# Nanobody variants against a bacterial response regulator receiver domain

The target is a bacterial response regulator receiver domain-containing protein.

Target sequence: MSLYRTILLVDDDKEDQEIFRDAIEEVDTSVHCLCANNGEEALVLLSNDITAQPDLLFIDLNMPRLNGKQVLQEIKKQPHLDGIPVIMYSTFFGEADIAEITAAGAVHHMIKPTKFADLCESLERILATRW

Starting nanobody, numbered sequentially along the chain: EVQLQASGGGLVQPGGSLRLSCAASGITVGNVPMSWYRQAPGKQREVVATILSDGSLLYQDSVEGRFTISRDMAKNTVYLQMNSLKPEDTAVYFCNALELTGGIRSYWGQGTQVTVSS

Co-folded model of the target and the binder:
């Protein structure tokens, strides 16, 4: 059912990471979900071969030090990474944020659902979409 | 200008130990992720160990438990303690710094040869 094997979520909130990981497991147990606590960890993981290369990325827009837009921009500058679809995932998107992340190459943006069932439904649809 | 100076390589017998050092200038060791990479003859360069700016450690599976990455921020230096060395650890080892401010920029030191031979 899912088109993706390995997902990376970049989010500094441990509770959001746990909820997301639980939702992925609920939707498709065959999908491997990795979490990075910040942009630095994400870029290191994506720049080396320590872990399986993700084939879909979810990046929280608002993170300290290196925010989600900066992470997106840096990923899209790398020839070996620019083909990985990036979905921006945040509690809020401003009008300028949407324009900027779209111009930077994000394939989609979604607001973090407040209910677990809504998150699972959204992820099921996203994992079945060829981005 | 960023410079990384790797040293400490040499010839050792299997089971031996070596400690590599990477002295940095132009960049602060505690402010960026620092990694050790290695490249064996005819192979692609691969990451061995990484220390993130917050001190978190990442290791390649084949070296975990045998190698330890560490840093001394007062000396602006990163270390790789290599214990229980095996012939498959033979490679040129490189120090790397990943600058994240103002875009991603990778800085590489010159390599130091590690040879594990019986």
């Amino acid at each position: 059912m899912s088109l993706y094997r390995t997902i990376l979520l970049v989010d500094d909130d441990k509770e959001d990471q746990e909820i997301f990981r639980d939702a992925i497991e609920e939707v498709d147990t065959s999908v491997h979900c990795l979490c990075a606590n910040n942009g630095e960890e994400a870029l290191v993981l994506l720049s080396n071969d320590i872990t399986a290369q993700p084939d879909l990325l979810f990046i929280d827009l608002n993170m300290p030090r290196l925010n989600g837009k900066q992470v997106l921009q840096e990923i899209k500058k790398q020839p070996h990474l620019d083909g990985i679809p990036v979905i921006m995932y945040s509690t809020f998107f401003g009008e300028a944020d949407i324009a900027e992340i779209t111009a930077a190459g994000a394939v989609h943006h979604m607001i973090k659902p407040t209910k677990f069932a809504d998150l699972c439904e959204s992820l099921e649809r996203i994992l079945a979409t060829r981005w | 200008e960023v410079q990384l100076q790797a040293s400490g390589g040499g010839l050792v017998q299997p089971g031996g130990s070596l400690r590599l050092s990477c002295a940095a200038s132009g960049i602060t060791v505690g402010n960026v992720p620092m990694s050790w990479y290695r490249q064996a003859p005819g192979k692609q360069r691969e990451v061995v160990a990484t220390i993130l700016s917050d001190g978190s450690l990442l290791y390649q599976d084949s070296v975990e438990g045998r190698f330890t990455i560490s840093r001394d921020m007062a000396k602006n230096t990163v270390y790789l303690q290599m214990n229980s060395l095996k012939p498959e650890d033979t490679a040129v080892y490189f120090c790397n710094a990943l600058e994240l401010t103002g875009g991603i920029r990778s800085y590489w030191g010159q390599g130091t040869q590690v040879t594990v031979s019986s």

All structures and binding effects are computed predictions, not experimental measurements.

## 1. Positions 50, 52, 58 and 100

If the binder takes on threonine 50 to tyrosine, leucine 52 to lysine, leucine 58 to tyrosine and leucine 100 to isoleucine, its engagement with the target will likely be severely impaired. In the starting design, Thr50 and Leu52 of CDR2 rest on target Val44, and Leu100 of CDR3 lies against target Glu40. The variant has no reliable pose. Larger or charged groups may disrupt the fit around Val44, but no single mutation can be blamed.

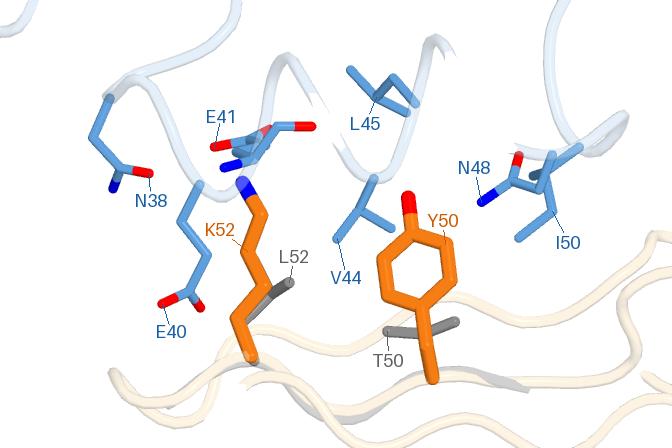
Leucine 52 to lysine and threonine 50 to tyrosine, overlaid on the earlier pose near target Glu41 and Val44, with old side chains gray, new ones orange and target residues blue. Only one of the repeated predictions is pictured each time, with dashes for its possible hydrogen bonds; the discussion ignores those that don't recur across predictions.

## 2. Position 58

Judged against the starting design, the leucine 58 to phenylalanine variant has a looser predicted hold on the target. Leu58 only grazes target Val44 and Ile50, yet its replacement leaves the binding pose uncertain. A rigid ring may fit this edge of the interface poorly.

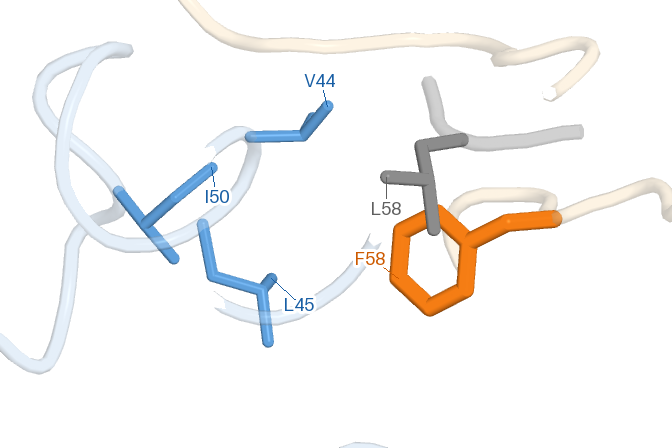
Leucine 58 to phenylalanine, with target Val44, Leu45 and Ile50.

## 3. Positions 54 and 104

The predicted affinity conferred by aspartate 54 to glutamate and isoleucine 104 to leucine exceeds that of the starting design. In CDR2, Glu54 keeps a marginal contact with target Asn38 and also brushes Glu40. In CDR3, Leu104 stays against target Leu43 but exchanges Glu74 for Gln78, while binder Thr50 and Leu52 lose their packing on target Val44. Leucine's different branching may suit this surface, though neither mutation is tested alone. Both are carried forward.

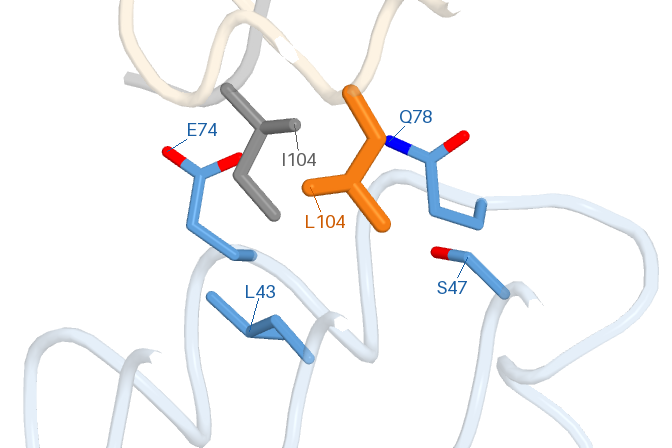
Isoleucine 104 to leucine, with target Leu43, Glu74 and Gln78.

## 4. Position 53

The serine 53 to aspartate variant loses predicted affinity relative to the best design so far. Ser53 forms hydrogen bonds with target Glu40 and Arg65, including a backbone bond to Glu40. With aspartate, no dependable pose emerges. Repulsion from Glu40 and loss of the hydroxyl donor probably outweigh any attraction to Arg65.

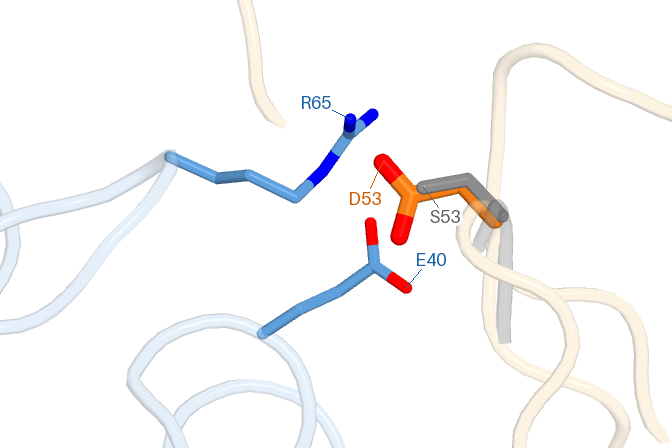
Serine 53 to aspartate, overlaid on the earlier pose beside target Glu40 and Arg65.

## 5. Position 58

With leucine 58 changed to histidine, engagement with the target will likely be impaired. In the best design so far, Leu58 lies against target Glu41, whereas the variant cannot be placed with confidence. Together with the phenylalanine result, this suggests that rings are unsuitable here, whether polar or nonpolar.

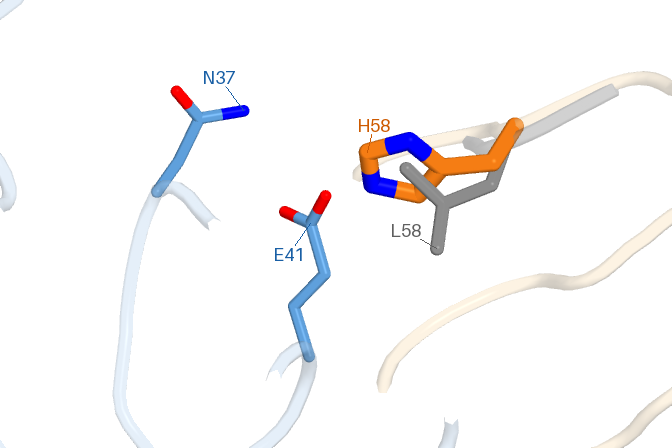
Leucine 58 to histidine, with target Asn37 and Glu41.

## 6. Position 100

Against the best design so far, the leucine 100 to arginine variant has a much looser predicted hold. Leu100 fits against target Glu40 and Leu43, and arginine leaves the complex poorly defined. Although it could in principle pair with Glu40, the site appears to need compact nonpolar packing more than an opposite charge.

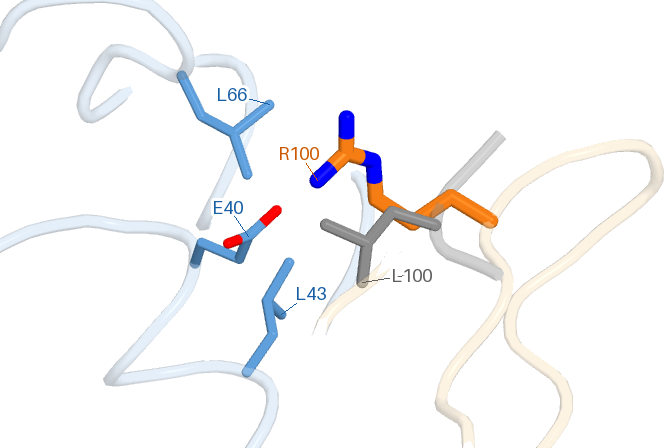
Leucine 100 to arginine, with target Glu40, Leu43 and Leu66.

## 7. Position 98

The computed affinity conferred by leucine 98 to methionine exceeds that of the best design so far. Leu98 in CDR3 touches target Val44 and Ser47. Met98 keeps only the Ser47 contact, but binder Leu52 regains its packing on Val44. The flexible, unbranched side chain may let neighboring residues settle more closely. Met98 is retained.

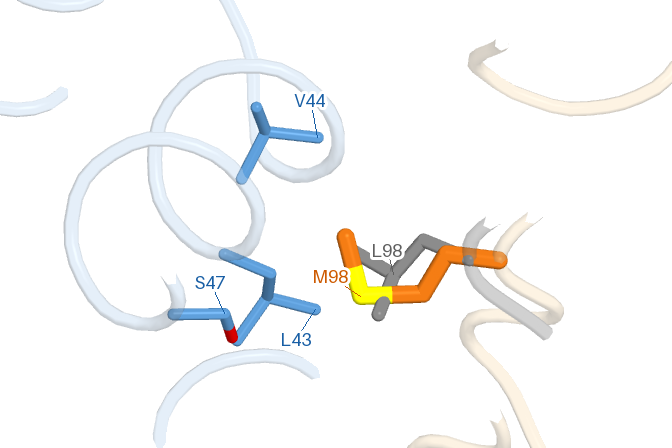
Leucine 98 to methionine, with target Leu43, Val44 and Ser47.

## 8. Positions 53 and 101

The variant combining serine 53 to threonine and threonine 101 to leucine roughly keeps its predicted affinity. Thr53 preserves the hydrogen bonds to target Glu40 and adds packing against it. Leu101 in CDR3 turns a faint contact with target Glu74 into packing on Leu66 and Glu74, and the backbone of binder Gly102 gains a hydrogen bond to Glu74. However, binder Glu54 now sits close to target Glu40, and repulsion may offset these additions. The pair is not adopted here.

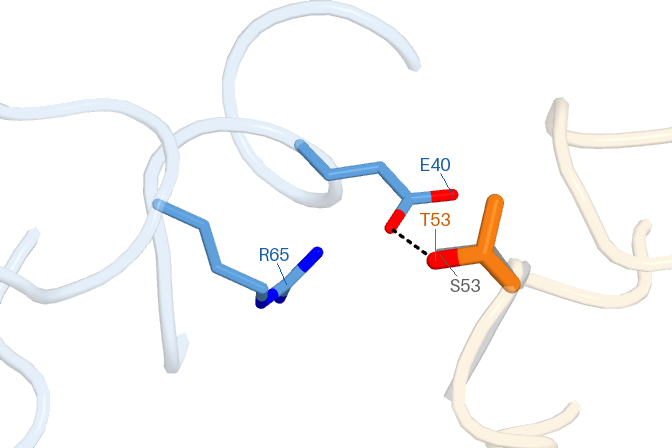
Serine 53 to threonine, with target Glu40 and Arg65.

## 9. Position 57

If the binder takes on leucine 57 to threonine, its engagement will likely be preserved. Neither residue at this CDR2 position makes a persistent contact with the target, consistent with the neutral result. The best design so far is unchanged.

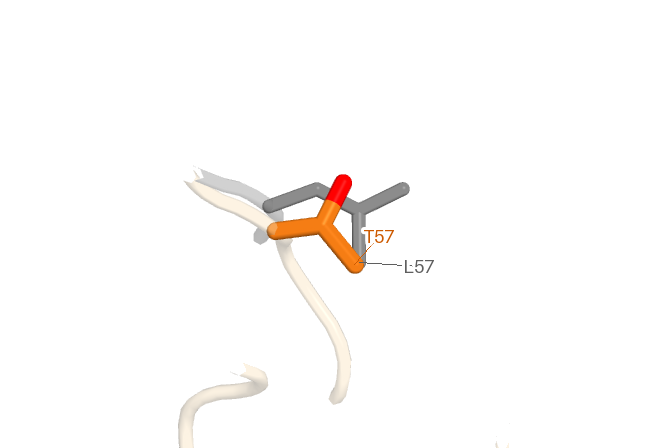
Leucine 57 to threonine, with no target residue near enough to show.

## 10. Positions 33, 52, 58 and 103

With proline 33 to aspartate, leucine 52 to glutamate, leucine 58 to isoleucine and glycine 103 to arginine, the predicted hold is far looser than that of the best design so far. Pro33 in CDR1 and Leu52 both cover target Glu40 and Val44, Leu58 makes only glancing contacts, and the Gly103 backbone in CDR3 bonds to target Glu74. No credible pose remains. Two new carboxylates facing an acidic helix are a plausible cause, although the four effects cannot be separated.

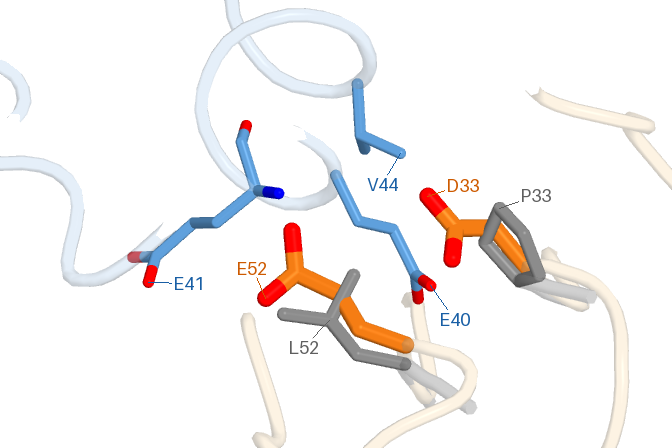
Leucine 52 to glutamate and proline 33 to aspartate, overlaid on the earlier pose near target Glu40, Glu41 and Val44.

## 11. Position 33

The predicted affinity conferred by proline 33 to glutamate falls far below that of the best design so far. The binder adopts a different pose, in which Glu33 forms a salt bridge with target Arg5 and a hydrogen bond with His32. These contacts evidently do not compensate for the original arrangement, where a negative charge would probably be repelled by target Glu40.

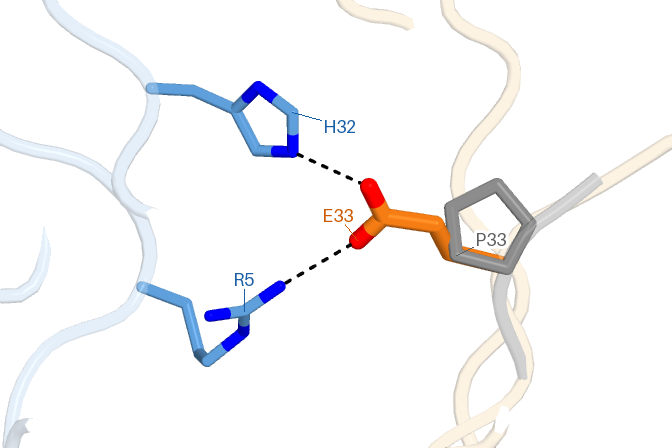
Proline 33 to glutamate, with the earlier binder overlaid on the new pose near target Arg5 and His32.

## 12. Position 53

The serine 53 to aspartate variant, now built on the design containing Met98, loses much of its predicted affinity. Ser53 bonds to target Glu40 through both backbone and side chain, and aspartate again leaves the pose unresolved. Its failure in two backgrounds supports a conflict between the carboxylates.

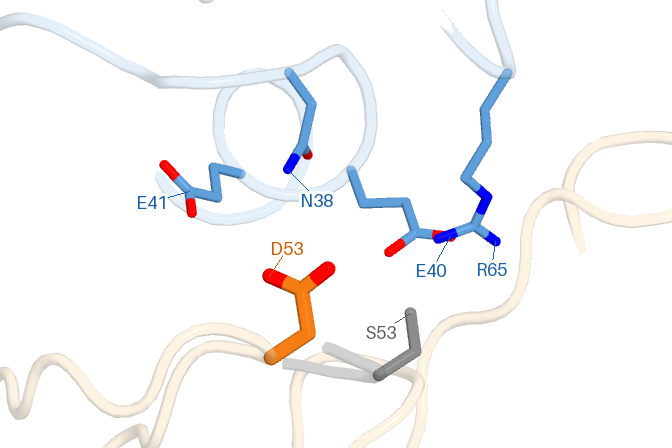
Serine 53 to aspartate, with target Asn38, Glu40, Glu41 and Arg65.

## 13. Position 52

Changing leucine 52 to asparagine will likely impair engagement severely. Leu52 spans target Glu40, Glu41 and Val44, while the variant finds no well-supported placement. Because asparagine is uncharged and similar in size, the loss points to a need for nonpolar surface against Val44 and the glutamates' carbon chains.

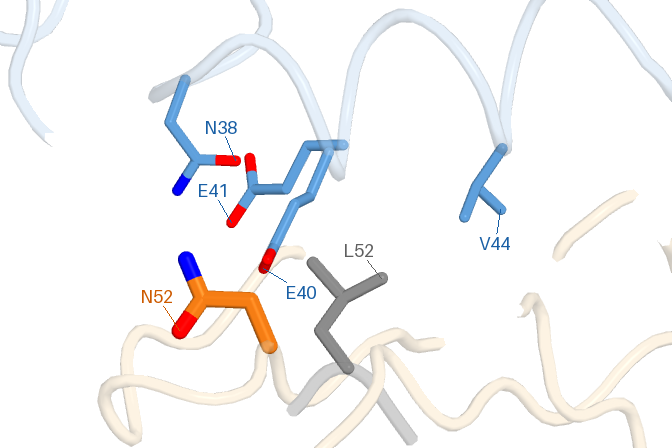
Leucine 52 to asparagine, with target Glu40, Glu41 and Val44.

## 14. Position 103

Judged against the best design so far, the glycine 103 to histidine variant has a looser modelled hold. The backbone hydrogen bond from Gly103 to target Glu74 disappears, and His103 only skims Glu74 and Lys77. Binder Leu104 takes over a backbone bond to Glu74 but leaves target Leu43, and binder Glu54 loses a hydrogen bond to target Asn38. Glycine may permit a loop shape that larger residues distort.

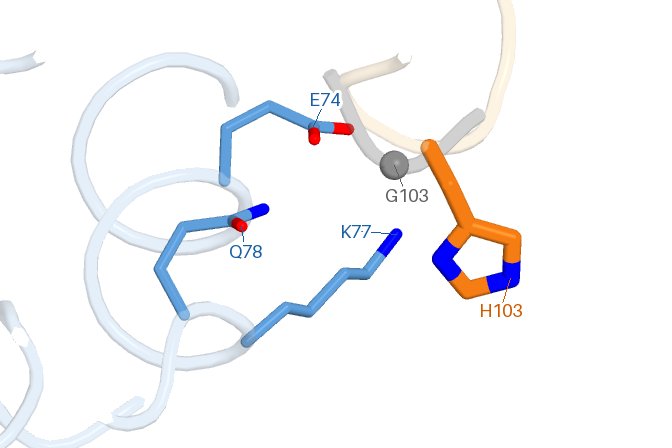
Glycine 103 to histidine, with target Glu74, Lys77 and Gln78.

## 15. Positions 53, 57, 101 and 106

Together, serine 53 to threonine, leucine 57 to threonine, threonine 101 to leucine and serine 106 to glutamine confer a predicted affinity above that of the best design so far. The contact changes of variant 8 recur, including the close approach of binder Glu54 to target Glu40, and Thr57 stays clear of the target. Gln106 in CDR3 lightly touches target Ser47, where serine had no stable contact, and binder Thr50 returns to target Val44. The first three mutations were neutral earlier, but Gln106 is never tested alone, so the gain belongs to the combination. All four are kept.

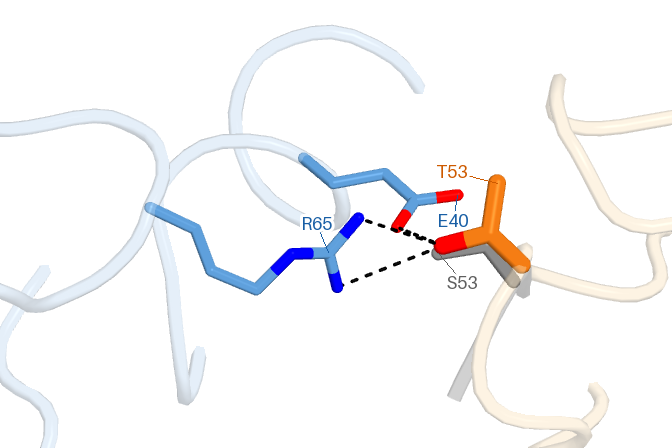
Serine 53 to threonine, with target Glu40 and Arg65.

## 16. Positions 52 and 100

The variant with leucine 52 to aspartate and leucine 100 to phenylalanine suffers a large loss of predicted affinity. Leu52 covers target Glu40, Glu41 and Val44, and Leu100 nestles among target Glu40, Leu43 and Leu66. The variant yields no trustworthy pose. Aspartate removes nonpolar surface and adds an unfavorable charge, which could alone explain the loss, so the effect of phenylalanine remains unknown.

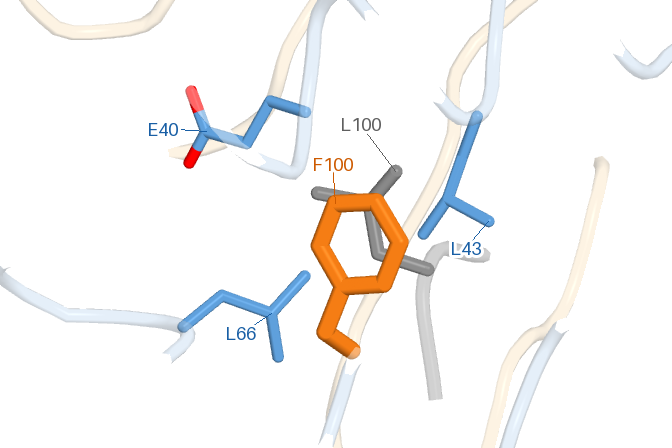
Leucine 100 to phenylalanine, with target Glu40, Leu43 and Leu66.

## 17. Positions 53, 54, 58 and 98

If the binder takes on threonine 53 to asparagine, glutamate 54 to glutamine, leucine 58 to asparagine and methionine 98 to lysine, engagement will likely be greatly impaired. Asn53 loses the hydrogen bonds to target Glu40, Asn58 gives up packing on target Leu45, and Lys98 keeps target Val44 but loses Ser47. Binder framework residue Val47 also loses its backbone bond to target Asp49. Gln54 removes the like-charge pairing with Glu40, but any benefit appears overwhelmed by the combined losses.

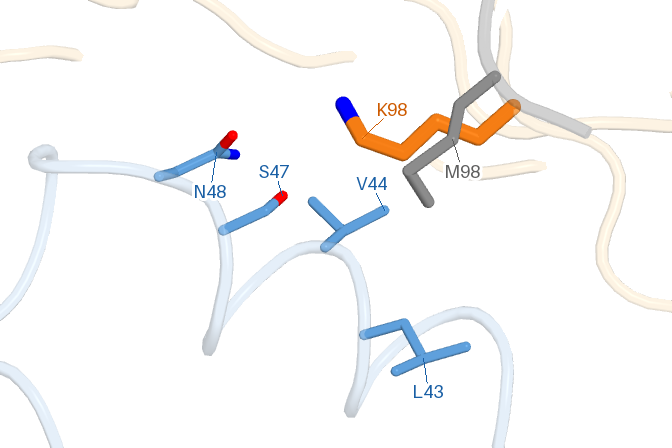
Methionine 98 to lysine, with target Leu43, Val44, Ser47 and Asn48.

## 18. Position 105

Compared with the best design so far, the arginine 105 to proline variant has a firmer predicted hold. Neither residue makes a lasting contact with the target, and binder Leu100 loses its packing on target Leu43, so the contacts do not explain the gain. Proline may stiffen CDR3 in a favorable shape. The mutation is retained.

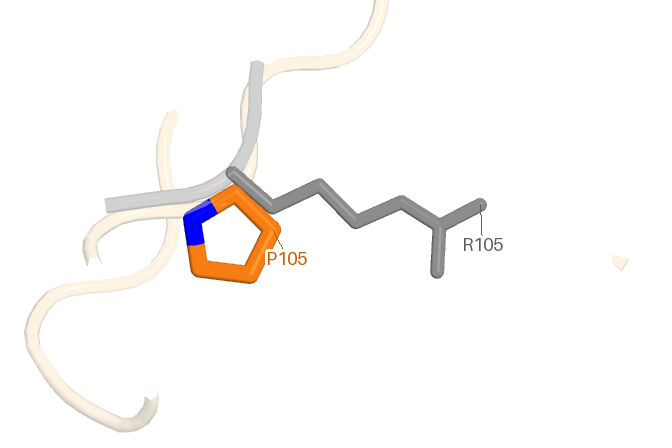
Arginine 105 to proline, with no target residue near enough to show.

## Final design and target preferences

Variant 18 is the best overall, with a confidently modelled interface and far stronger predicted binding than the starting design. It carries Thr53, Glu54, Thr57, Met98, Leu101, Leu104, Pro105 and Gln106.

Final sequence: EVQLQASGGGLVQPGGSLRLSCAASGITVGNVPMSWYRQAPGKQREVVATILTEGSTLYQDSVEGRFTISRDMAKNTVYLQMNSLKPEDTAVYFCNAMELLGGLPQYWGQGTQVTVSS

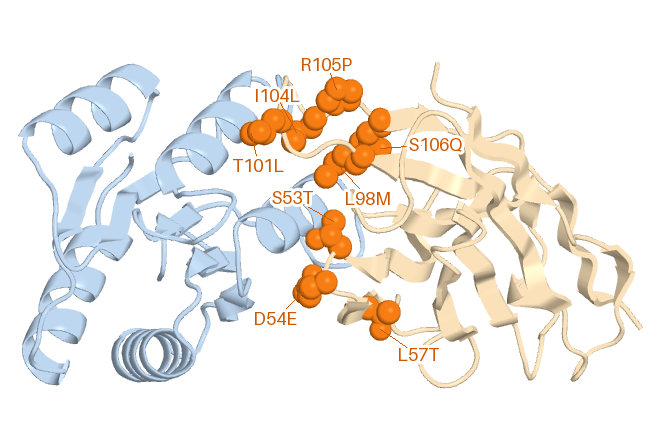
The final complex, with the target pale blue, the binder pale orange and side chains that differ from the start as orange spheres.

The predictions favor nonpolar coverage of the target helix bearing Glu40, Glu41, Leu43 and Val44. Binder Pro33, Leu52, Met98 and Leu100 supply it, supported by Thr50, while framework Val47 meets the adjoining target loop at Asn48 to Ile50. Position 53 favors a small hydroxyl side chain, serine or threonine, that hydrogen-bonds to target Glu40.

Around target Leu66, Glu74 and Gln78, the favored design uses leucines at binder positions 101 and 104, with Gly102 and Gly103 providing backbone hydrogen bonds. Proline is preferred to arginine at 105, apparently through an indirect effect.

The predictions argue against acidic residues at binder positions 33 and 53, polar or charged residues at 52, arginine at 100, rings at 58 and histidine at 103. Like charges persist between binder Glu54 and target Glu40, and between binder Glu46 and target Asp49, but no variant tests the removal of either pairing alone. Despite the site's acidity, the predictions favor close packing and well-placed hydrogen bonds over the added positive charges tried here.